# Fitting a minibinder to a MarR-type protein

A surface that mixes oily and charged side chains poses a chemical problem: a binder must cover the hydrocarbon without stranding polar groups away from water. The target here, an HTH marR-type domain-containing protein from Rhizobiaceae, presented such a surface, with methionine, leucine and isoleucine among arginines and carboxylates. All structures and outcomes below come from computation, with no affinity ever measured.

Target sequence: MQVRFDKQERLYKAIKLVRPIHLNVHRSIERMLEGSGISVAERAVLELLCGEPLTVPEAARRLSMKRQFVLRIVVGLLAKGFLEKQPNPEHRRAYFCVPSVAGRDLFAAIHQRELELLHAVLGDINQTEVVAALRVMTRVATAFEDLARELGAPDLKEGS

Starting binder: GLKEQFEALAAKIEAALNDPNADLDKVQAQIRQLVKIFVKQIQQPLRAGPDKGEAGEKRNQLLKENADKIKQLRKRLREMQAERNQ

Backbone model:
Amino acid sequence: MQVRFDKQERLYKAIKLVRPIHLNVHRSIERMLEGSGISVAERAVLELLCGEPLTVPEAARRLSMKRQFVLRIVVGLLAKGFLEKQPNPEHRRAYFCVPSVAGRDLFAAIHQRELELLHAVLGDINQTEVVAALRVMTRVATAFEDLARELGAPDLKEGS
Amino acid sequence: GLKEQFEALAAKIEAALNDPNADLDKVQAQIRQLVKIFVKQIQQPLRAGPDKGEAGEKRNQLLKENADKIKQLRKRLREMQAERNQ
């Protein structure tokens, strides 16, 4: 019996789209935000913090960004009034960053505009295809996150 | 302004799509221009800050209607392109 890779070849073609999708989504959001006073990086930090309170090191890890870059972004958002500090009861010298009301309102406005753009250019994709795509892409993202972690693990302590 | 520009171009695209002999490459370029106008409309509330009250609701409704118009015009163009390639 000969093993066939037809499904794997189609999956490979889908995975190859990740890079141009990432690049062009970034460019589209950058252009949408021109003149708004907020950058794509600031939007990304604001989005993350709308989901949960985090310290700067935690946010940097979640975003795969350098800590000093995230700190600069957070300081800027604090200065603009889009973030607030919250005491961390388990760590006296650490603080959580959380969105202010203005920060939540700003992100909600940006997100609404993004949904409008998606509706305009991709709204004719049927719901079943969208749900399937989300499910598949979630599994792909998780699989490669796990694989990258496994392949990067030190050989000196197998199974650690 | 931008509302009138959008509506005028959208009407021109609709008229072209009603012509079975329309130049579909030209219509595609017009739809790209319509999307550019729409992006300018999206940018306005992001630059000026969130709209308040009734003005915000009216802007959100307009943007929703314009997004749907672009979706429908793109769908019609794809259908005509498919018919000509058969």
């Amino acid at each position: 019996m000969q093993v066939r890779f037809d499904k794997q070849e189609r999956l490979y073609k889908a995975i190859k789209l990740v890079r141009p999708i990432h690049l062009n989504v970034h460019r589209s959001i950058e252009r949408m935000l021109e003149g708004s006073g907020i950058s794509v990086a600031e939007r990304a930090v604001l989005e993350l913090l709308c989901g949960e309170p985090l310290t700067v090191p935690e946010a940097a890890r979640r975003l795969s960004m350098k800590r000093q870059f995230v700190l600069r972004i957070v300081v800027g958002l604090l200065a603009k009034g889009f973030l607030e500090k919250q005491p961390n009861p388990e760590h006296r010298r650490a603080y959580f960053c959380v969105p202010s009301v203005a920060g939540r309102d700003l992100f909600a406005a940006i997100h609404q505009r993004e949904l409008e753009l998606l509706h305009a250019v991709l709204g004719d994709i049927n719901q079943t295809e969208v749900v399937a795509a989300l499910r598949v892409m979630t599994r792909v993202a998780t699989a490669f996150e796990d694989l990258a972690r496994e392949l990067g693990a030190p050989d000196l302590k197998e199974g650690s | 302004g931008l509302k009138e520009q959008f509506e005028a171009l959208a009407a021109k695209i609709e008229a072209a799509l009603n012509d079975p002999n329309a130049d579909l490459d030209k219509v595609q370029a017009q739809i790209r221009q319509l999307v550019k106008i729409f992006v300018k409309q999206i940018q306005q509330p992001l630059r000026a800050g969130p709209d308040k009250g009734e003005a915000g609701e009216k802007r959100n409704q307009l943007l929703k209607e314009n997004a749907d118009k672009i979706k429908q015009l793109r769908k019609r163009l794809r259908e005509m392109q498919a018919e000509r390639n058969q």

The 86-residue binder met the target through its second and third helices. Each mutant was built on the best design so far and compared with it. Changes always refer to binder residues.

## 1. I42M

In helix 2, I42 lay against target M32 and R113. Methionine was predicted to stabilize the complex and was carried forward. It kept those contacts, reached target E116 and L117, and made a backbone hydrogen bond with R113. Its longer, flexible chain probably covered the surface better. Elsewhere, binder K52 gained a salt bridge to target D105, while L46 and R47 lost some contacts.

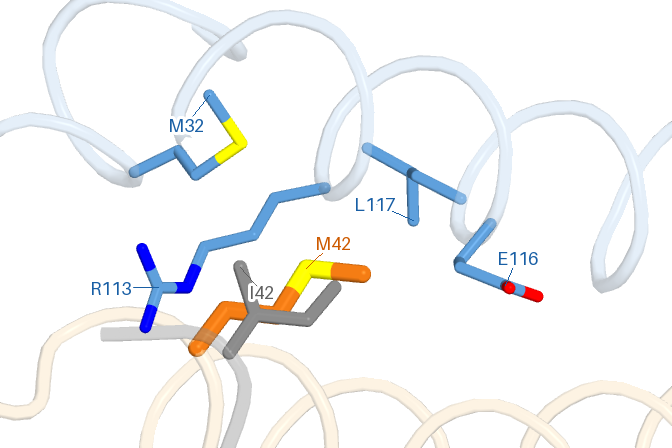
I42M with target M32, R113, E116 and L117, showing the old side chain in gray, the new one in orange and target residues in blue. In every panel, a dashed line is a polar contact in that particular model; a bond that most other predictions lack is treated as absent in the text.

## 2. F38H+Q43E

Also in helix 2, F38 rested on target E116, L117 and A120, while Q43 touched M32 and hydrogen-bonded to the R31 backbone. The pair was predicted to destabilize the complex severely. No reliable binding geometry emerged, leaving the contacts unknown and either change potentially responsible.

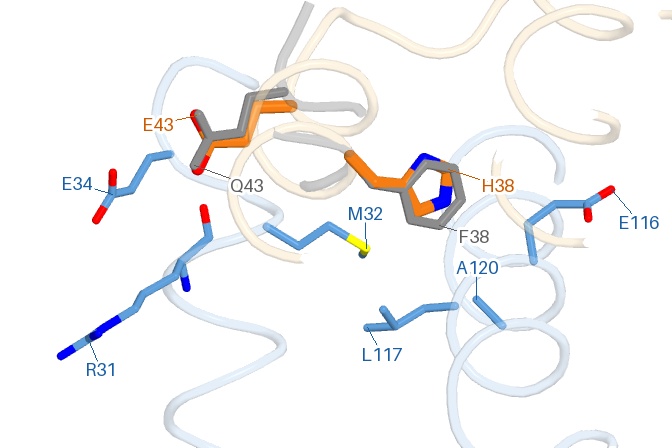
F38H+Q43E laid onto the earlier pose, near target R31, M32, E116, L117 and A120.

## 3. Q43I

This time only Q43, the partner of target R31 and M32, was replaced. Predicted binding diminished. Isoleucine touched R31, but its side chain cannot hydrogen-bond, a likely reason for the decline. Binder M42 also lost target M32 and E116.

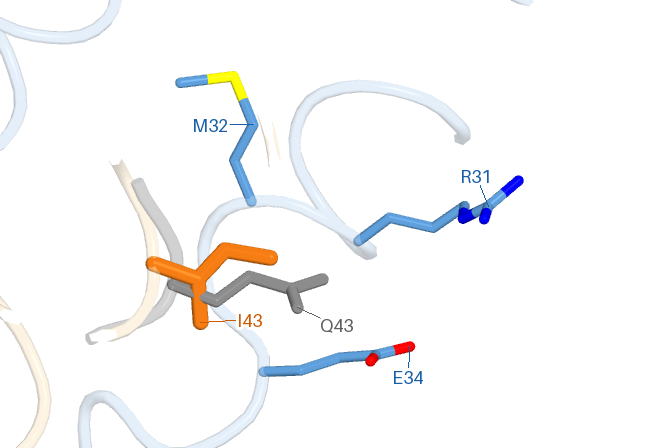
Q43I beside target R31, M32 and E34.

## 4. R59E

R59, in helix 3, sat near the like charge of target R113. Reversing its charge left predicted binding essentially unchanged, and arginine stayed. Glutamate found no steady partner, and binder K52 lost its salt bridge, possibly offsetting any relief from repulsion.

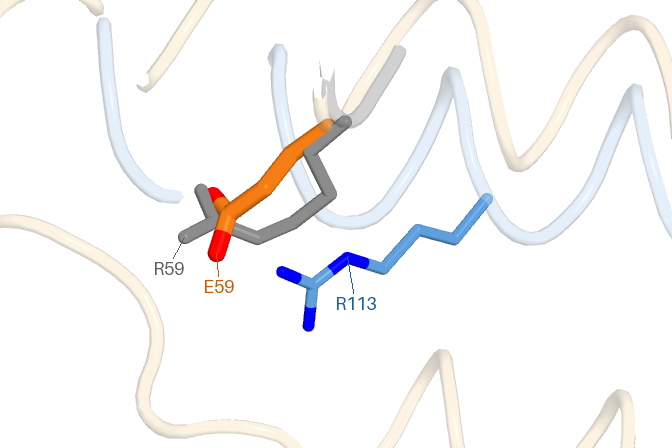
R59E with target R113.

## 5. M42V

M42 spanned target M32, R113, E116 and L117. Valine was predicted to diminish binding sharply. The model could not place this mutant with confidence, but a short, branched side chain plausibly lacked the necessary reach.

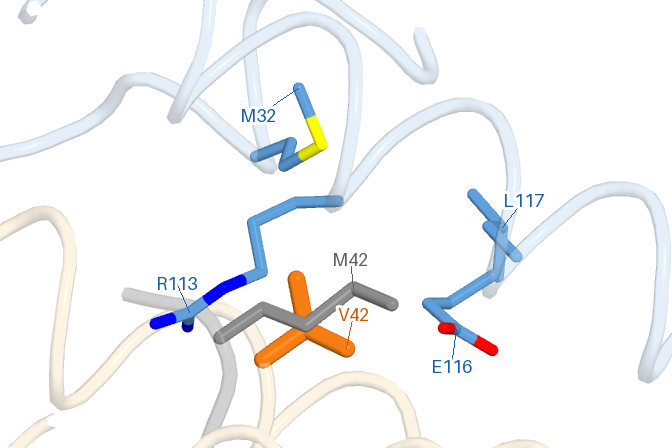
M42V among target M32, R113, E116 and L117.

## 6. K71A

K71, in helix 3, leaned on target H119 and G123. Trimming it to alanine had little effect on predicted stability, and the change was not kept. Alanine still touched H119, suggesting that the rest of the lysine contributed little.

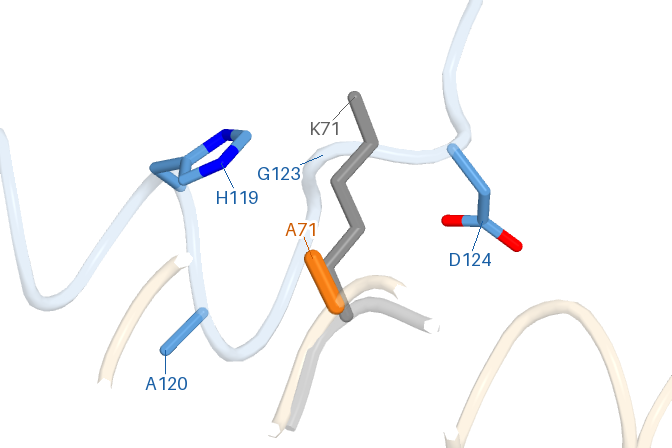
K71A near target H119, A120, G123 and D124.

## 7. L46E

From helix 2, L46 nestled among target S36, L106, I110 and R113. Glutamate was predicted to destabilize the complex. It formed a salt bridge with R113 but gave up the leucine's packing, probably a poor exchange in such nonpolar surroundings.

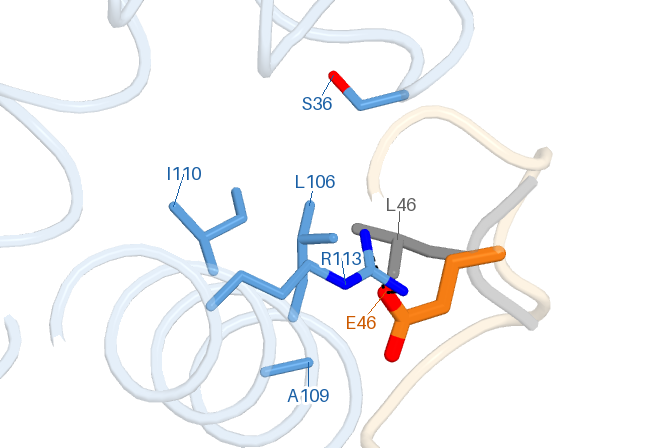
L46E among target S36, L106, I110 and R113.

## 8. K52Y+R74Q

Loop residue K52 paired with target D105, and R74 in helix 3 lay against V121 and hydrogen-bonded to its backbone. A large drop in binding was predicted. Tyrosine settled on target A109, while glutamine only grazed A120 and V121. Losing the salt bridge, the hydrogen bond or both could explain the drop.

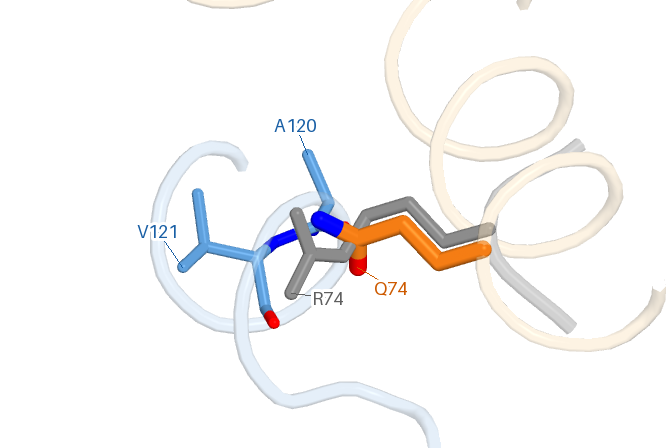
R74Q beside target A120 and V121.

## 9. Q43R+A67W

Q43 held target R31 and M32, while A67 in helix 3 sat against E116 and A120. Together the changes were predicted to destabilize the complex greatly. No trustworthy arrangement was found. Tryptophan may have been too bulky, or arginine a poor substitute for glutamine.

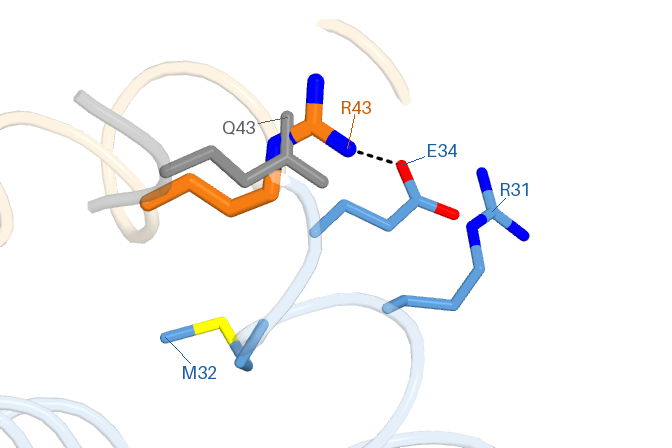
Q43R near target R31, M32 and E34.

## 10. L46I+K52M+K71R+R74K

L46 occupied the patch around target I110, K52 paired with D105, K71 touched H119 and G123, and R74 bonded to V121. The combination was predicted to diminish binding. I46 and R71 preserved their predecessors' contacts, but M52 lost the salt bridge and K74 the hydrogen bond. Those losses seem the likeliest causes, although neither was isolated.

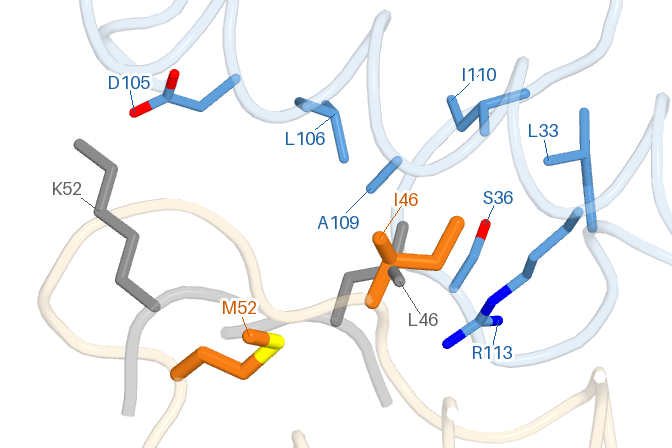
L46I and K52M with target S36, D105, L106, I110 and R113.

## 11. L63F+R78K

In helix 3, L63 only brushed target R113 and E116, and R78 formed a salt bridge with D124. This mutant was predicted to boost binding and became the best design so far. Phenylalanine packed against R113, whereas lysine scarcely reached D124. An aromatic ring suits arginine's flat, charged end, making F63 the more plausible contributor, though the changes came together.

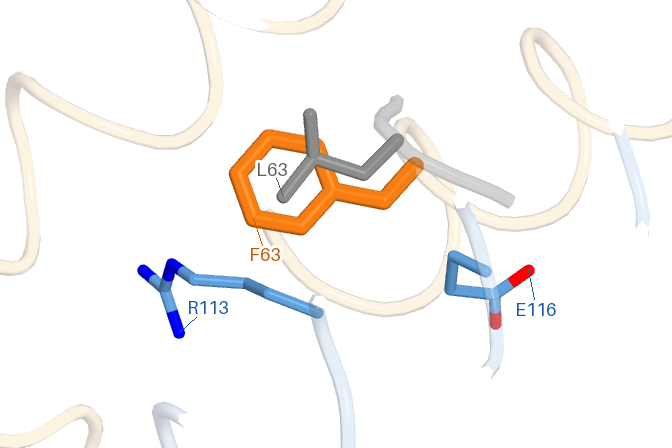
L63F beside target R113 and E116.

## 12. Q43I

In the updated design, Q43 still touched target M32 and bonded to the R31 backbone. Isoleucine was again predicted to destabilize the complex. It now packed on M32, so the missing hydrogen bond was common to both isoleucine mutants, strengthening that explanation.

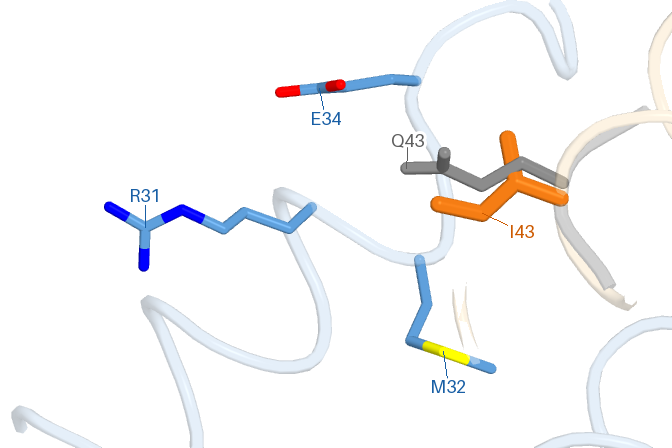
Q43I in the updated design, with target R31, M32 and E34.

## 13. F63Y

F63 rested against target R113. Adding a hydroxyl was predicted to diminish binding. Tyrosine kept the packing and even hydrogen-bonded to R113, so the contacts did not explain the result.

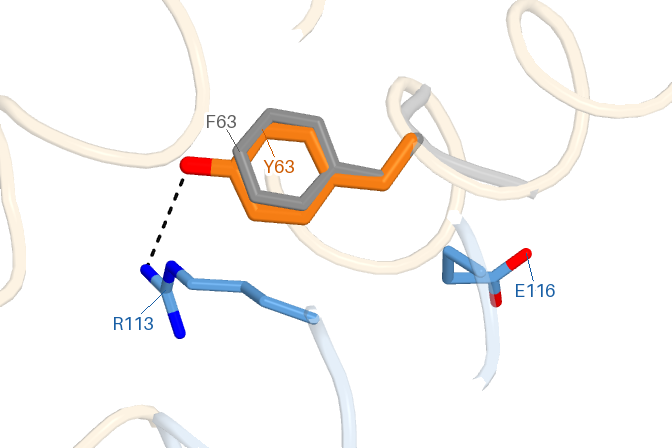
F63Y with target R113 and E116.

## 14. D51Q+F63A+K71M+K78M

Loop residue D51 formed a salt bridge with target R113, against which F63 also packed. K71 touched H119 and bonded to the G123 backbone, and K78 grazed D124. The predicted effect was to destabilize the complex. The methionines packed along target H119, A120, G123 and D124, but Q51 and A63 both let go of R113. Reduced coverage of that arginine may have outweighed the new packing.

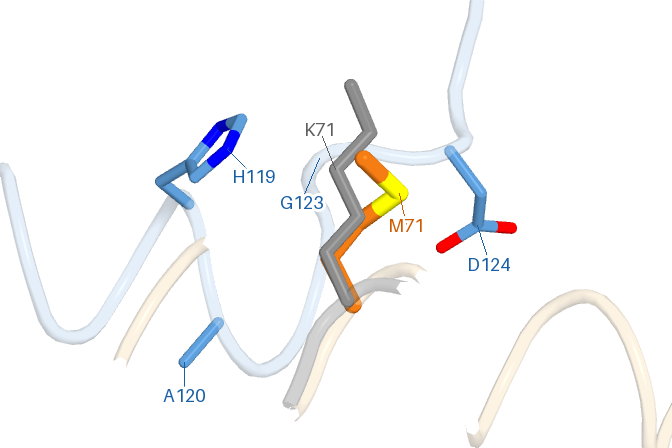
K71M beside target H119, A120, G123 and D124.

## 15. F38L+P45A+R59E+K78R

F38 lay on target E116 and A120, P45 and R59 skimmed R113, and K78 hardly met D124. This set was predicted to stabilize the complex substantially, and all four changes were carried forward.

Leucine packed on target L117, and R78 restored the salt bridge to D124. A45 and E59 remained peripheral, while binder M42 gained target M32 and I110 but lost its backbone hydrogen bond. Removing proline may have let helix 2 sit better, although no single change could be credited.

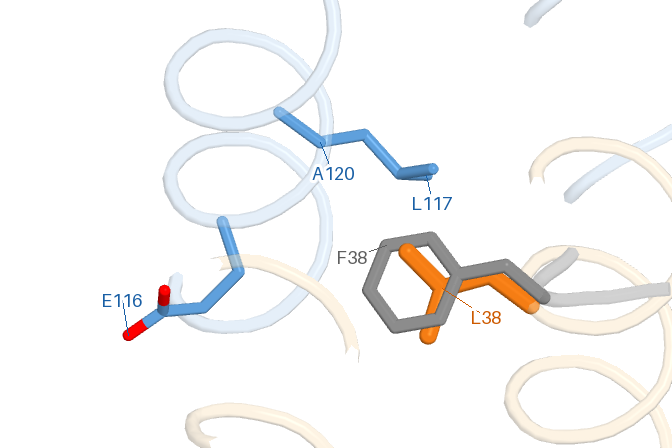
F38L near target E116, L117 and A120.

## 16. Q43M

Q43 now touched target E34 while still bonding to the R31 backbone. With methionine, predicted binding diminished steeply. M43 packed on target M32 without that bond, and binder L38 and L46 lost L117 and S36, respectively. The glutamine probably helped to position the whole helix.

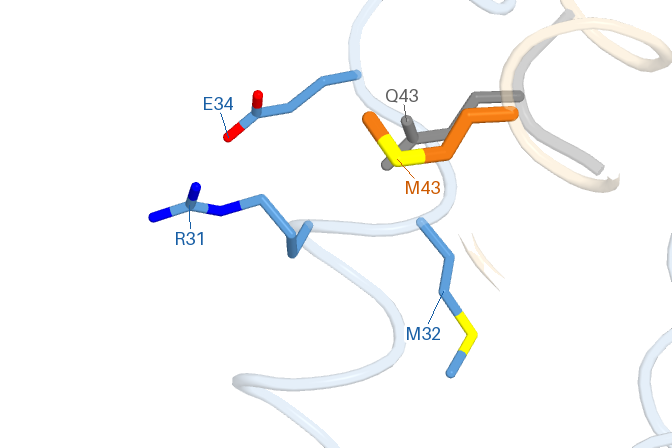
Q43M beside target R31, M32 and E34.

## The best design

Mutant 15 was best overall, with a confidently modelled interface and much stronger predicted binding than the start. Its net changes were F38L+I42M+P45A+R59E+L63F.

Final binder: GLKEQFEALAAKIEAALNDPNADLDKVQAQIRQLVKILVKQMQQALRAGPDKGEAGEKENQLFKENADKIKQLRKRLREMQAERNQ

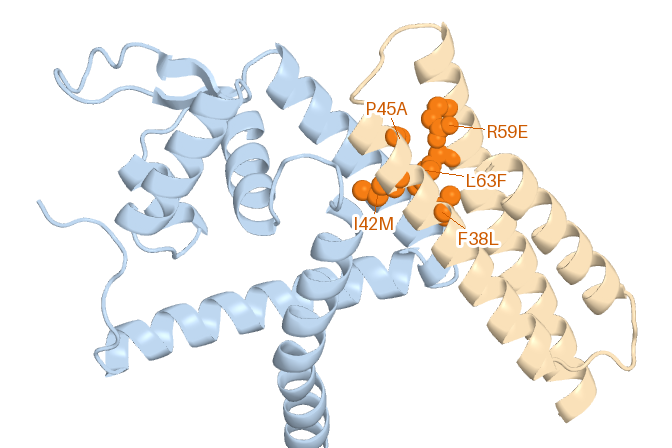
The final complex, with the target pale blue, the binder pale orange and side chains differing from the start as orange spheres.

## What this target wants

The predictions favored nonpolar side chains along binder helix 2: a long methionine at 42 over target M32, I110 and R113, leucine at 46 beside I110 and, less certainly, leucine at 38 against L117. Beside these, they consistently favored glutamine at 43, bonded to the target R31 backbone.

From helix 3, phenylalanine at 63 suited target R113. The best models also kept K52 paired with target D105, R74 with the V121 backbone and R78 with D124, although these positions were only changed in combination. Position 71 tolerated trimming, and charge reversal at 59 alone made little difference.

The predictions argued against shortening 42, charging 46, making 43 nonpolar or adding a hydroxyl at 63. At 46 and 63, even a new salt bridge or hydrogen bond to target R113 accompanied weaker predicted binding.